The target is cytochrome C55X NirC from Methylomonas.

Target sequence: MRLAWVLGVFCFGVCADEPGAARQQELENMLKHDCGSCHGLPPKGGLGPSLMPDALAGKNDALLFDAIRNGRAGTAMPSWRPFLNDAEIRWMVGRLRQR

Starting minibinder sequence: MEYFKKLSKEDKLRALYDLKEHVEYKKENQLKFPLMGKYLFGALVFNEPFNKKVDEKIEKIIEKLSFEELIEILENKIDELIEEVKNQ

Backbone model:
Amino acid sequence: MRLAWVLGVFCFGVCADEPGAARQQELENMLKHDCGSCHGLPPKGGLGPSLMPDALAGKNDALLFDAIRNGRAGTAMPSWRPFLNDAEIRWMVGRLRQR
Amino acid sequence: MEYFKKLSKEDKLRALYDLKEHVEYKKENQLKFPLMGKYLFGALVFNEPFNKKVDEKIEKIIEKLSFEELIEILENKIDELIEEVKNQ
């Protein structure tokens, strides 16, 4: 048996969940016009708290991911799950940290 | 939570003017309010804790409004809040 199956290891563990370029544009528009309605544009805070990178620096990615995915019960921060899959939420968390 | 109420007077006014400009941007560019129209209406007009009943009630109200009517209601409420903050 040749051992060519060693090559299979590098093929499947790396498929990152990245939105395509067109979808990234849609997510950028969502950040500006939907998130920005409550968080501001730039998101320095408004009806909701600041989302500027310095405001997020003390919060880990899992916390931010959960807030977007599931919302915050009893507040106007909704669950975004109907509009965003998990990969898109992770992309948005990264985007928020980078201006 | 009530992050807005904890802002200084100047920051409250800045946030409301920013919000007003954002709503006008959507009007001028004919952009839909798929999610934010509902939650802005709920936060500004209903002023009640969000739950499924409130969410459904807001959606039924918004569904009966034209885009222009929704925009006008939001702008009027934002202007009202601006005046309230100015008088504090």

All structures and binding effects described here are computed, and none has been measured.

## Design 1: Met36 and Leu40

The substitutions are Met36 to Arg and Leu40 to Ile, both in the binder's second helix. The starting sequence has no reliably modelled placement on the target, so neither original residue has assignable contacts. Predicted affinity improves, and this design becomes the parent sequence, which stands until an improvement replaces it. Ile40 rests against target Ser37, while Arg36 finds no consistent partner. The branched isoleucine may fit better, but the two effects cannot be separated.

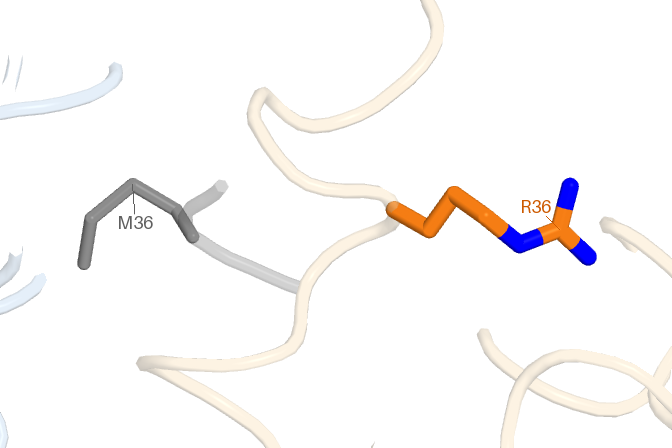
Met36 to Arg, with the earlier binder laid onto the new pose and no target residue near enough to draw; close-ups show old side chains in gray, new ones in orange and target residues in blue. Each close-up shows one of several predicted models, with close polar atoms joined by dashes; the discussion ignores those that don't recur across predictions.

## Design 2: Leu7, Ala15 and Phe50

Here Leu7 changes to His, Ala15 to Arg and Phe50 to Gln. Leu7, in a loop, and Ala15, in the first helix, both touch target Gly46, while the loop residue Phe50 covers target Gly74, Thr75 and Ala76. The substitutions are predicted to make binding much worse. No dependable placement remains. All three put polar groups where nonpolar side chains lay, and arginine may also crowd the space beside the glycine.

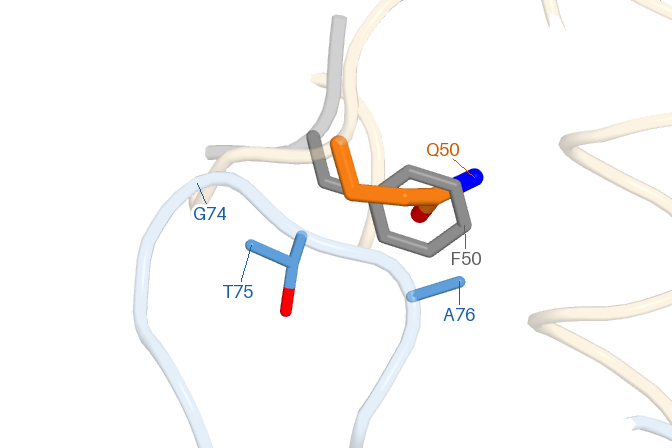
Phe50 to Gln, beside target Gly74, Thr75 and Ala76.

## Design 3: Tyr39, Leu44 and Phe50

This design changes Tyr39 to Phe, Leu44 to Phe and Phe50 to His. From the second helix, Tyr39 contacts target Pro78 and Trp80, and Leu44 contacts target Leu47; Phe50 lies on target Gly74 to Ala76. The result is expected to be a looser partner than the parent sequence. Its position on the target is uncertain, and the lost hydroxyl, added bulk and more polar ring are all possible causes.

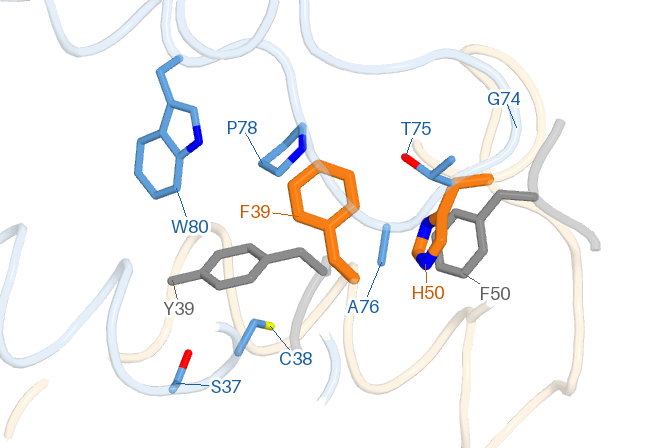
Phe50 to His and Tyr39 to Phe, with target Ser37, Cys38, Gly74 to Ala76, Pro78 and Trp80.

## Design 4: Arg14 and His22

In the first helix, Arg14 becomes Gln and His22 becomes Phe. Arg14 grazes target Pro42 and Lys44. His22 hydrogen-bonds to the backbone of target Lys32 and Gly36 and lies against target Gly36, Ser37 and Leu41. The variant performs worse than the parent sequence in the prediction, and does not settle into a clear pose. A phenyl ring cannot reproduce the histidine's hydrogen bonds, which may account for the loss.

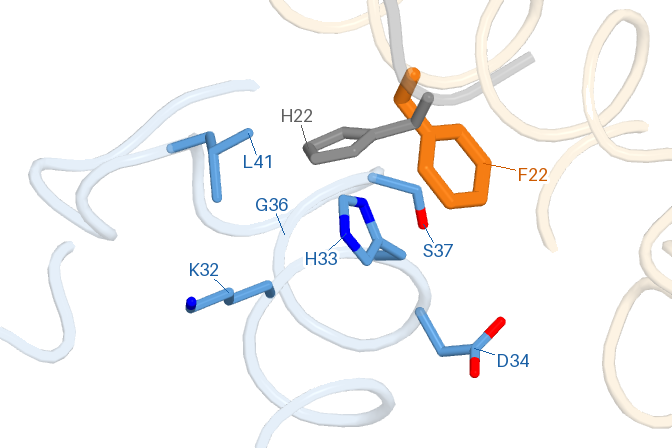
His22 to Phe, among target Lys32, His33, Asp34, Gly36, Ser37 and Leu41.

## Design 5: Tyr3 and Phe50

Two loop residues change, Tyr3 to Ile and Phe50 to Glu. Tyr3 sits on target Gly48 and Pro49, and Phe50 on target Gly74 to Ala76. Computed affinity declines, and the complex can no longer be modelled with confidence. Flat rings often pack well on glycine and proline. Both rings are removed here, and glutamate brings a charge to an uncharged patch.

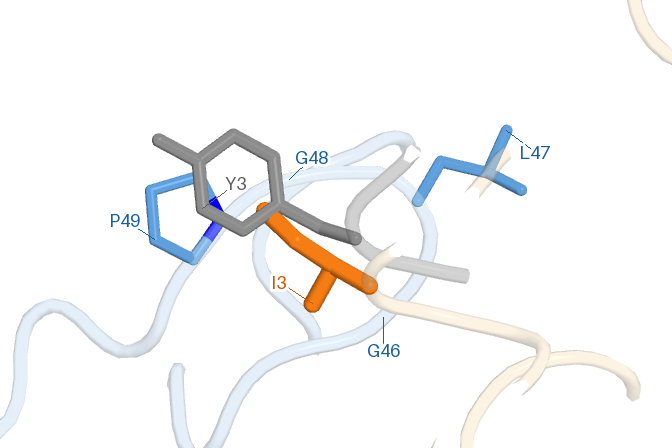
Tyr3 to Ile, beside target Gly46 to Pro49.

## Design 6: Leu19 and Tyr25

The first helix receives Leu19 to Tyr and Tyr25 to Leu. In the parent sequence these residues touch target Ser37 and His33, respectively. The exchange is predicted to make the binder hold the target less well. With no reliable pose, the cause is open: tyrosine may fit poorly at position 19, or leucine may be a poor replacement for the ring against target His33.

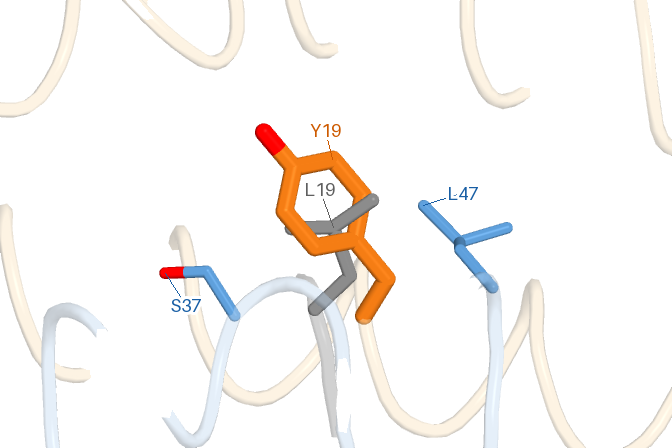
Leu19 to Tyr, near target Ser37 and Leu47.

## Design 7: Arg14 and Phe50

Arg14 to Gln returns, now with Phe50 to Leu. The arginine lightly brushes target Pro42 and Lys44, and the phenylalanine spans target Gly74 to Ala76. With these substitutions, the target is expected to find the binder a much looser partner. The placement becomes unreliable. Since leucine is also nonpolar, position 50 may need the shape of phenylalanine as well as its hydrophobicity, although Gln14 could share responsibility.

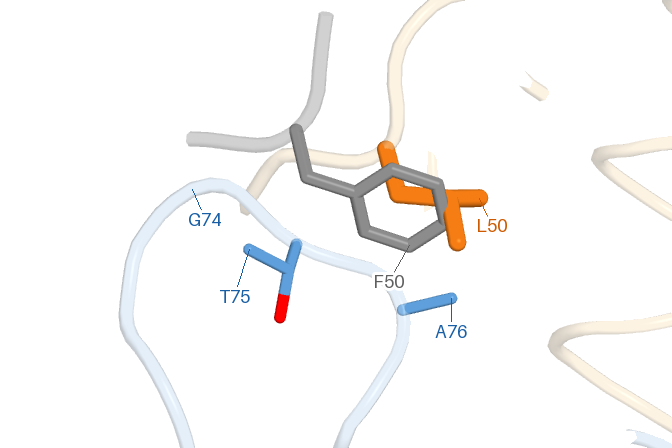
Phe50 to Leu, against target Gly74, Thr75 and Ala76.

## Design 8: Phe4 and Ile58

The substitutions are Phe4 to Leu and Ile58 to Val. Phe4, in the N-terminal loop, contacts target Gly46 and Leu47; Ile58, in the third helix, has no persistent target contact. The variant's modelled performance is about level with the parent sequence, which is retained.

Leu4 leaves target Leu47 but still touches target Gly46, adding a backbone-to-backbone hydrogen bond with it. Val58 stays out of contact. Binder Tyr3 picks up target Leu47, binder Leu7 and Ala15 lose target Gly46, and binder His22 trades its backbone bond to target Gly36 for one to target His33. These gains and losses appear to cancel.

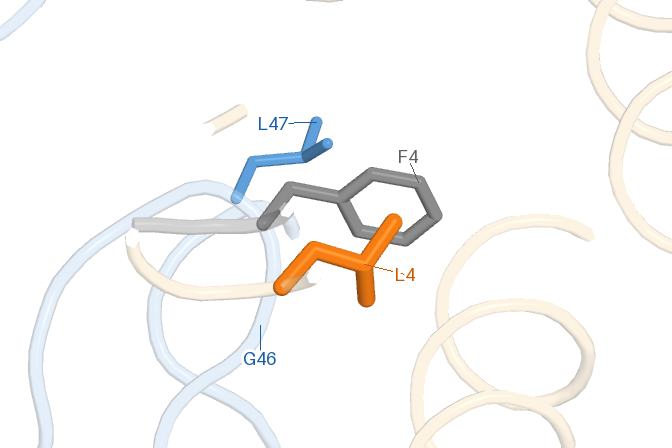
Phe4 to Leu, beside target Gly46 and Leu47.

## Design 9: Phe4 and Leu44

Next, Phe4 changes to His and Leu44 to Glu. Both original residues touch target Leu47, and Phe4 also reaches target Gly46. Predicted affinity falls below that of the parent sequence, and no well-defined complex emerges. Polar and charged groups are probably poor neighbours for the target's leucine, which would fit the tolerance of nonpolar Leu4 in Design 8.

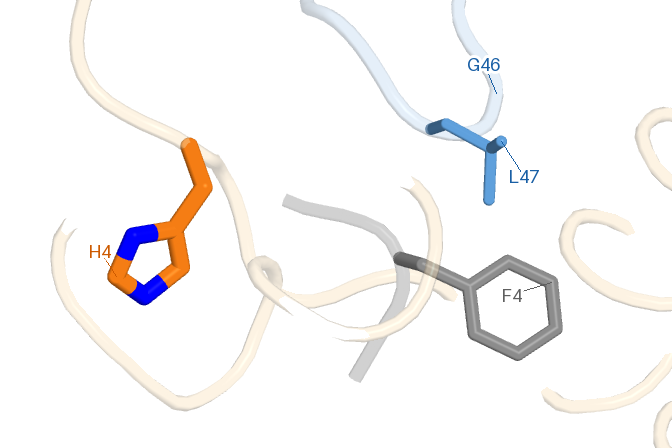
Phe4 to His near target Gly46 and Leu47, with the variant laid onto the earlier design's pose.

## Design 10: Leu19 and Phe50

This design combines Leu19 to Phe with Phe50 to Met. Leu19 adjoins target Ser37, and Phe50 covers target Gly74 to Ala76. The pair makes computed binding worse and leaves the pose in doubt. Every replacement of Phe50 so far, polar or nonpolar, accompanies a decline, suggesting that its ring matters. None occurs alone, however, and here the bulkier Phe19 may contribute.

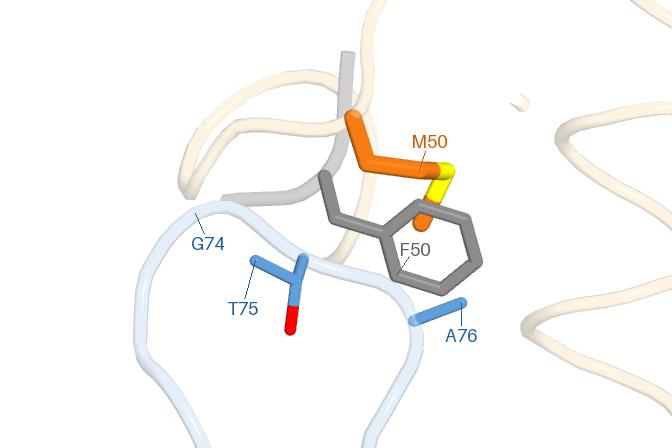
Phe50 to Met, beside target Gly74, Thr75 and Ala76.

## Design 11: Tyr3 and Ile40

Tyr3 becomes Leu and Ile40 becomes Asn. The tyrosine lies over target Gly48 and Pro49, and the isoleucine against target Ser37. The model expects a far looser partner for the target, and gives it no firm placement. Asparagine is polar and tends to destabilize helices, so it may undo the packing at position 40 seen in Design 1. Loss of the Tyr3 ring could add to the effect.

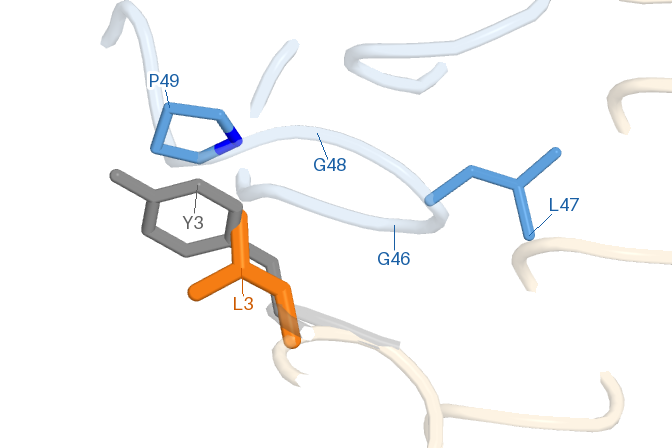
Tyr3 to Leu, near target Gly46 to Pro49.

## Design 12: Tyr3 and Tyr25

Two tyrosines are replaced, Tyr3 to Phe and Tyr25 to Arg. The first contacts target Gly48 and Pro49, and the second target His33. Against the target, the variant is predicted to perform worse than the parent sequence. Its binding mode is unresolved. Because position 3 keeps its ring, arginine at position 25 is a plausible cause, but a role for the Tyr3 hydroxyl cannot be excluded.

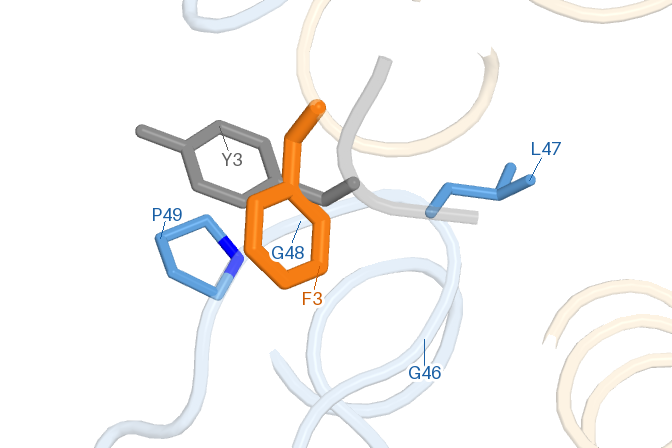
Tyr3 to Phe, alongside target Gly46 to Pro49.

## Design 13: Arg14 and Leu44

Here Arg14 changes to Ile and Leu44 to Ile. Arg14 only skims target Pro42 and Lys44, whereas Leu44 packs against target Leu47. Modelled affinity declines, and the binder has no convincing placement. The contacts do not explain this well, since one is marginal and the other position stays nonpolar. All three designs lacking Arg14 fare poorly, so it may help in another way, perhaps by supporting the binder's helix.

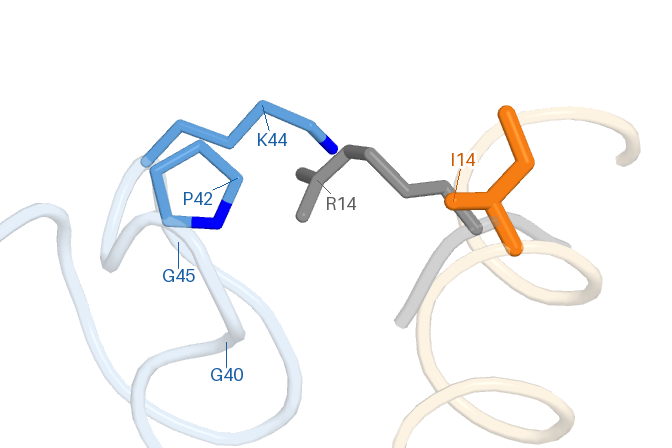
Arg14 to Ile, near target Gly40, Pro42, Lys44 and Gly45.

## Design 14: Leu19 and Tyr25

The substitutions are Leu19 to Met, at the contact with target Ser37, and Tyr25 to Ala, at the contact with target His33. Together they are predicted to weaken binding, and the pose is again indeterminate. Methionine is a conservative replacement, while alanine removes nearly the whole side chain. As in Designs 6 and 12, the missing Tyr25 ring is a reasonable but unproven explanation.

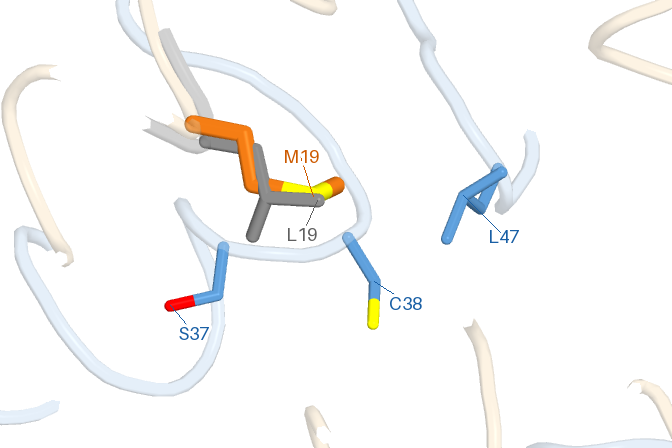
Leu19 to Met, with target Ser37, Cys38 and Leu47.

## Design 15: His22 and Leu44

This design pairs His22 to Ser with Leu44 to Ile. His22 bonds to the backbone of target Lys32 and Gly36 and touches target Gly36, Ser37 and Leu41; Leu44 meets target Leu47. The target is expected to find this binder a tighter partner, and it becomes the parent sequence.

Ser22 hydrogen-bonds to the backbone of target His33 and nestles against target His33 and Ser37, while Ile44 keeps the contact with target Leu47. Unlike the phenylalanine of Design 4, serine preserves hydrogen bonding, and its small size may allow a closer fit. Ile44 is evidently acceptable here, which casts more suspicion on Ile14 in Design 13.

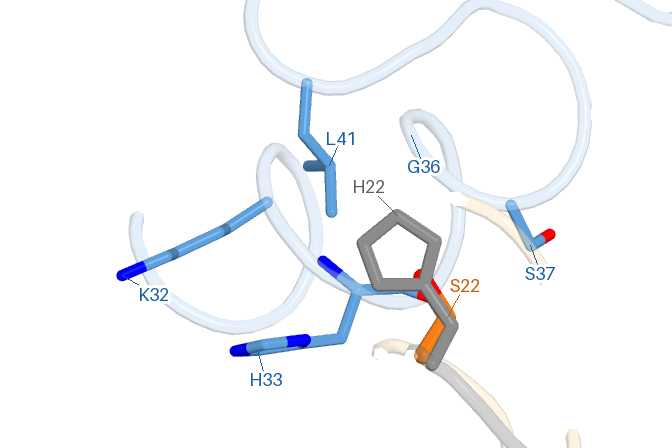
His22 to Ser, among target Lys32, His33, Gly36, Ser37 and Leu41.

## Design 16: Pro34 and Val45

Pro34 changes to Ala and Val45 to Met. Pro34, in the loop before the second helix, contacts target Asp34, Trp80 and Phe83; Val45, within that helix, has no regular target partner. The variant's computed performance is worse than that of the parent sequence. Neither Ala34 nor Met45 holds a contact with the target. The decline may reflect the loss of proline's packing against the aromatic residues, or a more flexible loop.

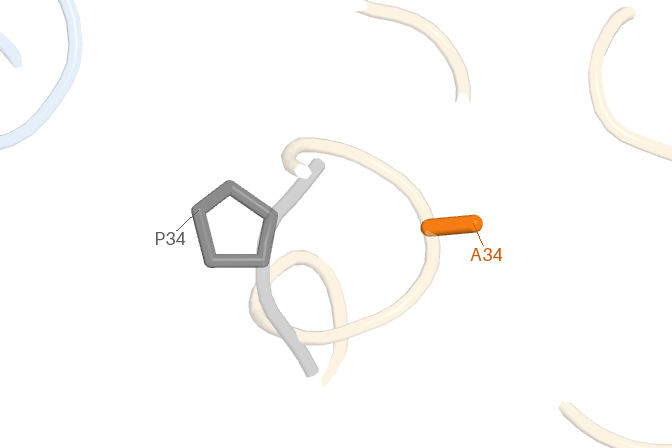
Pro34 to Ala, with the earlier binder laid onto the new pose and no target residue close enough to draw.

## Design 17: Lys26 and Phe46

The substitutions are Lys26 to His and Phe46 to Lys. Lys26, in the first helix, forms a salt bridge with target Asp34, and Phe46, in the second, makes no lasting target contact. Predicted affinity improves greatly, and this design is the new parent sequence.

His26 hydrogen-bonds to target Asp34, and Lys46 remains out of contact. Binder Arg36 now reaches target Phe83, and binder Tyr39 packs against target Ser79 and bonds to its backbone. Meanwhile binder Pro34, Ile44 and Phe50 lose target Phe83, Leu47 and Thr75, respectively. The interface seems to reseat itself, whether because histidine is shorter and more rigid than lysine or because Lys46 alters the binder's own packing.

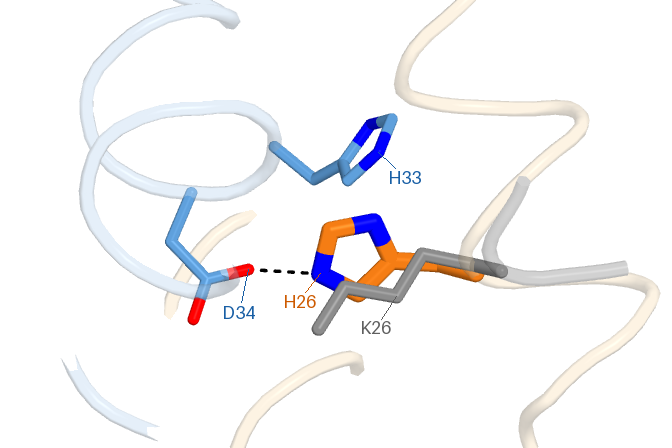
Lys26 to His, beside target His33 and Asp34.

## Design 18: Leu7 and Tyr39

Leu7 becomes His and Tyr39 becomes Leu. Leu7 touches target Gly46. Tyr39 now lies against target Pro78, Ser79 and Phe83 and hydrogen-bonds to the backbone of that serine. The substitutions make predicted binding much worse, leaving no trustworthy pose. Leucine offers neither the ring nor the hydroxyl of tyrosine, but His7 also appears in the large decline of Design 2, so either change could dominate.

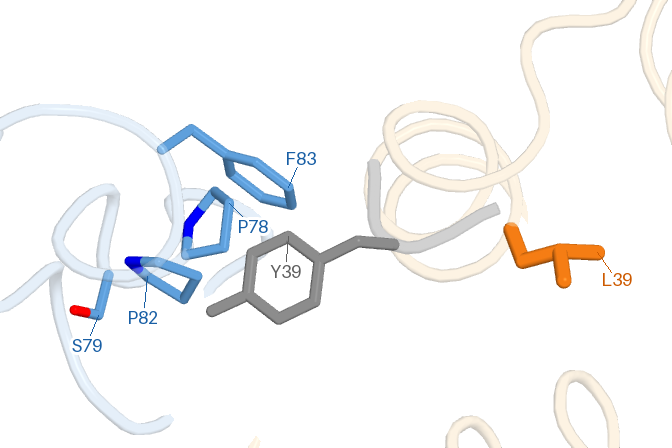
Tyr39 to Leu near target Pro78, Ser79, Pro82 and Phe83, with the variant laid onto the earlier design's pose.

## Design 19: Phe33, Leu35 and Asp79

This design changes Phe33 to Tyr, Leu35 to Glu and Asp79 to Glu. Leu35, in the second helix, just grazes target Phe83, while Phe33, in a loop, and Asp79, in the fourth helix, have no stable target contacts. The binder is expected to be a tighter partner, and all three substitutions are kept.

Tyr33 brushes target Glu26 and Asn29, Glu35 packs against target Phe83, and Glu79 makes no contact. Binder Arg36 gains a hydrogen bond to target Asn29. Binder Tyr39 loses its packing on target Ser79, and binder Asn47 loses its packing and backbone bond with target Thr75. A better fit around target Asn29 and Phe83 may outweigh these losses, though no single substitution can be credited.

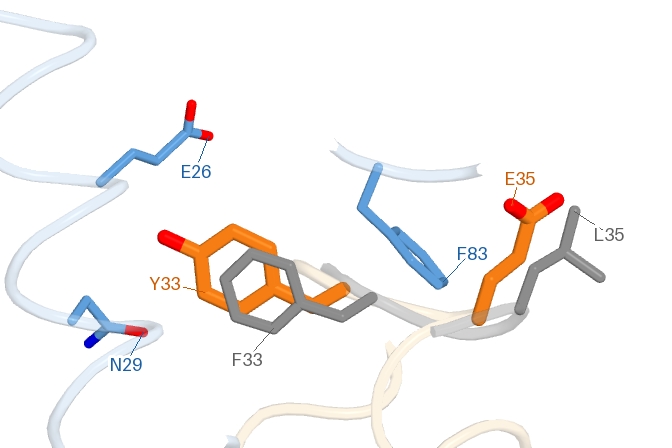
Leu35 to Glu and Phe33 to Tyr, with target Glu26, Asn29 and Phe83.

## The resulting binder

Design 19 is the best overall, accumulating the substitutions of Designs 1, 15, 17 and 19. It is predicted to bind far better than the starting sequence, through a confidently modelled interface.

Final sequence: MEYFKKLSKEDKLRALYDLKESVEYHKENQLKYPERGKYIFGAIVKNEPFNKKVDEKIEKIIEKLSFEELIEILENKIEELIEEVKNQ

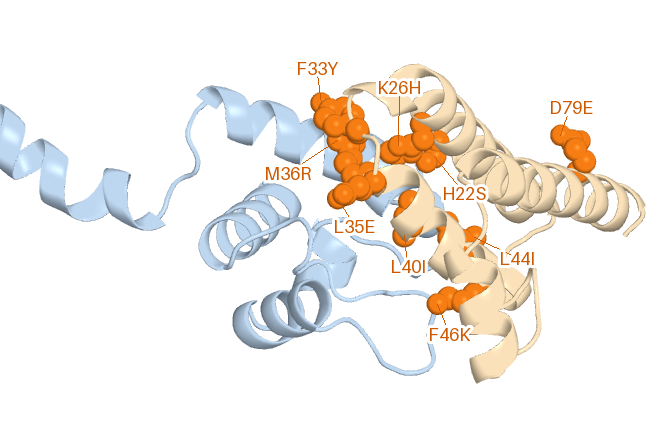
The whole final complex, with the target in pale blue, the binder in pale orange and side chains that differ from the start as orange spheres.

## What the target asks of a binder

Along the target's helical stretch from Asn29 to Cys38, the predictions favor well-placed hydrogen-bonding groups. Small, polar Ser22 bonds to the backbone of target His33, as does His26, which also engages target Asp34. Tyr25 packs on target His33 and bonds to target Asn29. Binder Arg36, initially without a partner, ends by bonding to target Asn29 and forming a salt bridge with target Asp34. Binder Leu19 and Ile44 supply aliphatic packing on target Ser37 and Cys38.

On the target loop from Gly46 to Pro49, the predictions favor aromatic and nonpolar residues: binder Tyr3, Phe4 (or Leu4), Leu7, a small Ala15, Pro49 and Phe50, which finishes against target Leu47. Nearby, binder Asp18 bonds to the backbone of target Leu41. On target Pro78 to Phe83, they favor binder Tyr39, with its ring and its bond to the Ser79 backbone, supported by nonpolar Ile40 and Ala43, with Glu35 against target Phe83.

The predictions disfavor polar replacements at binder positions 4, 7, 15, 40 and 44, aromatic rings at 19, phenylalanine at 22, and the tested replacements of Tyr3, Arg14, Tyr25, Pro34, Tyr39 and Phe50. Because every design changes several residues, these preferences are inferences from combinations of substitutions.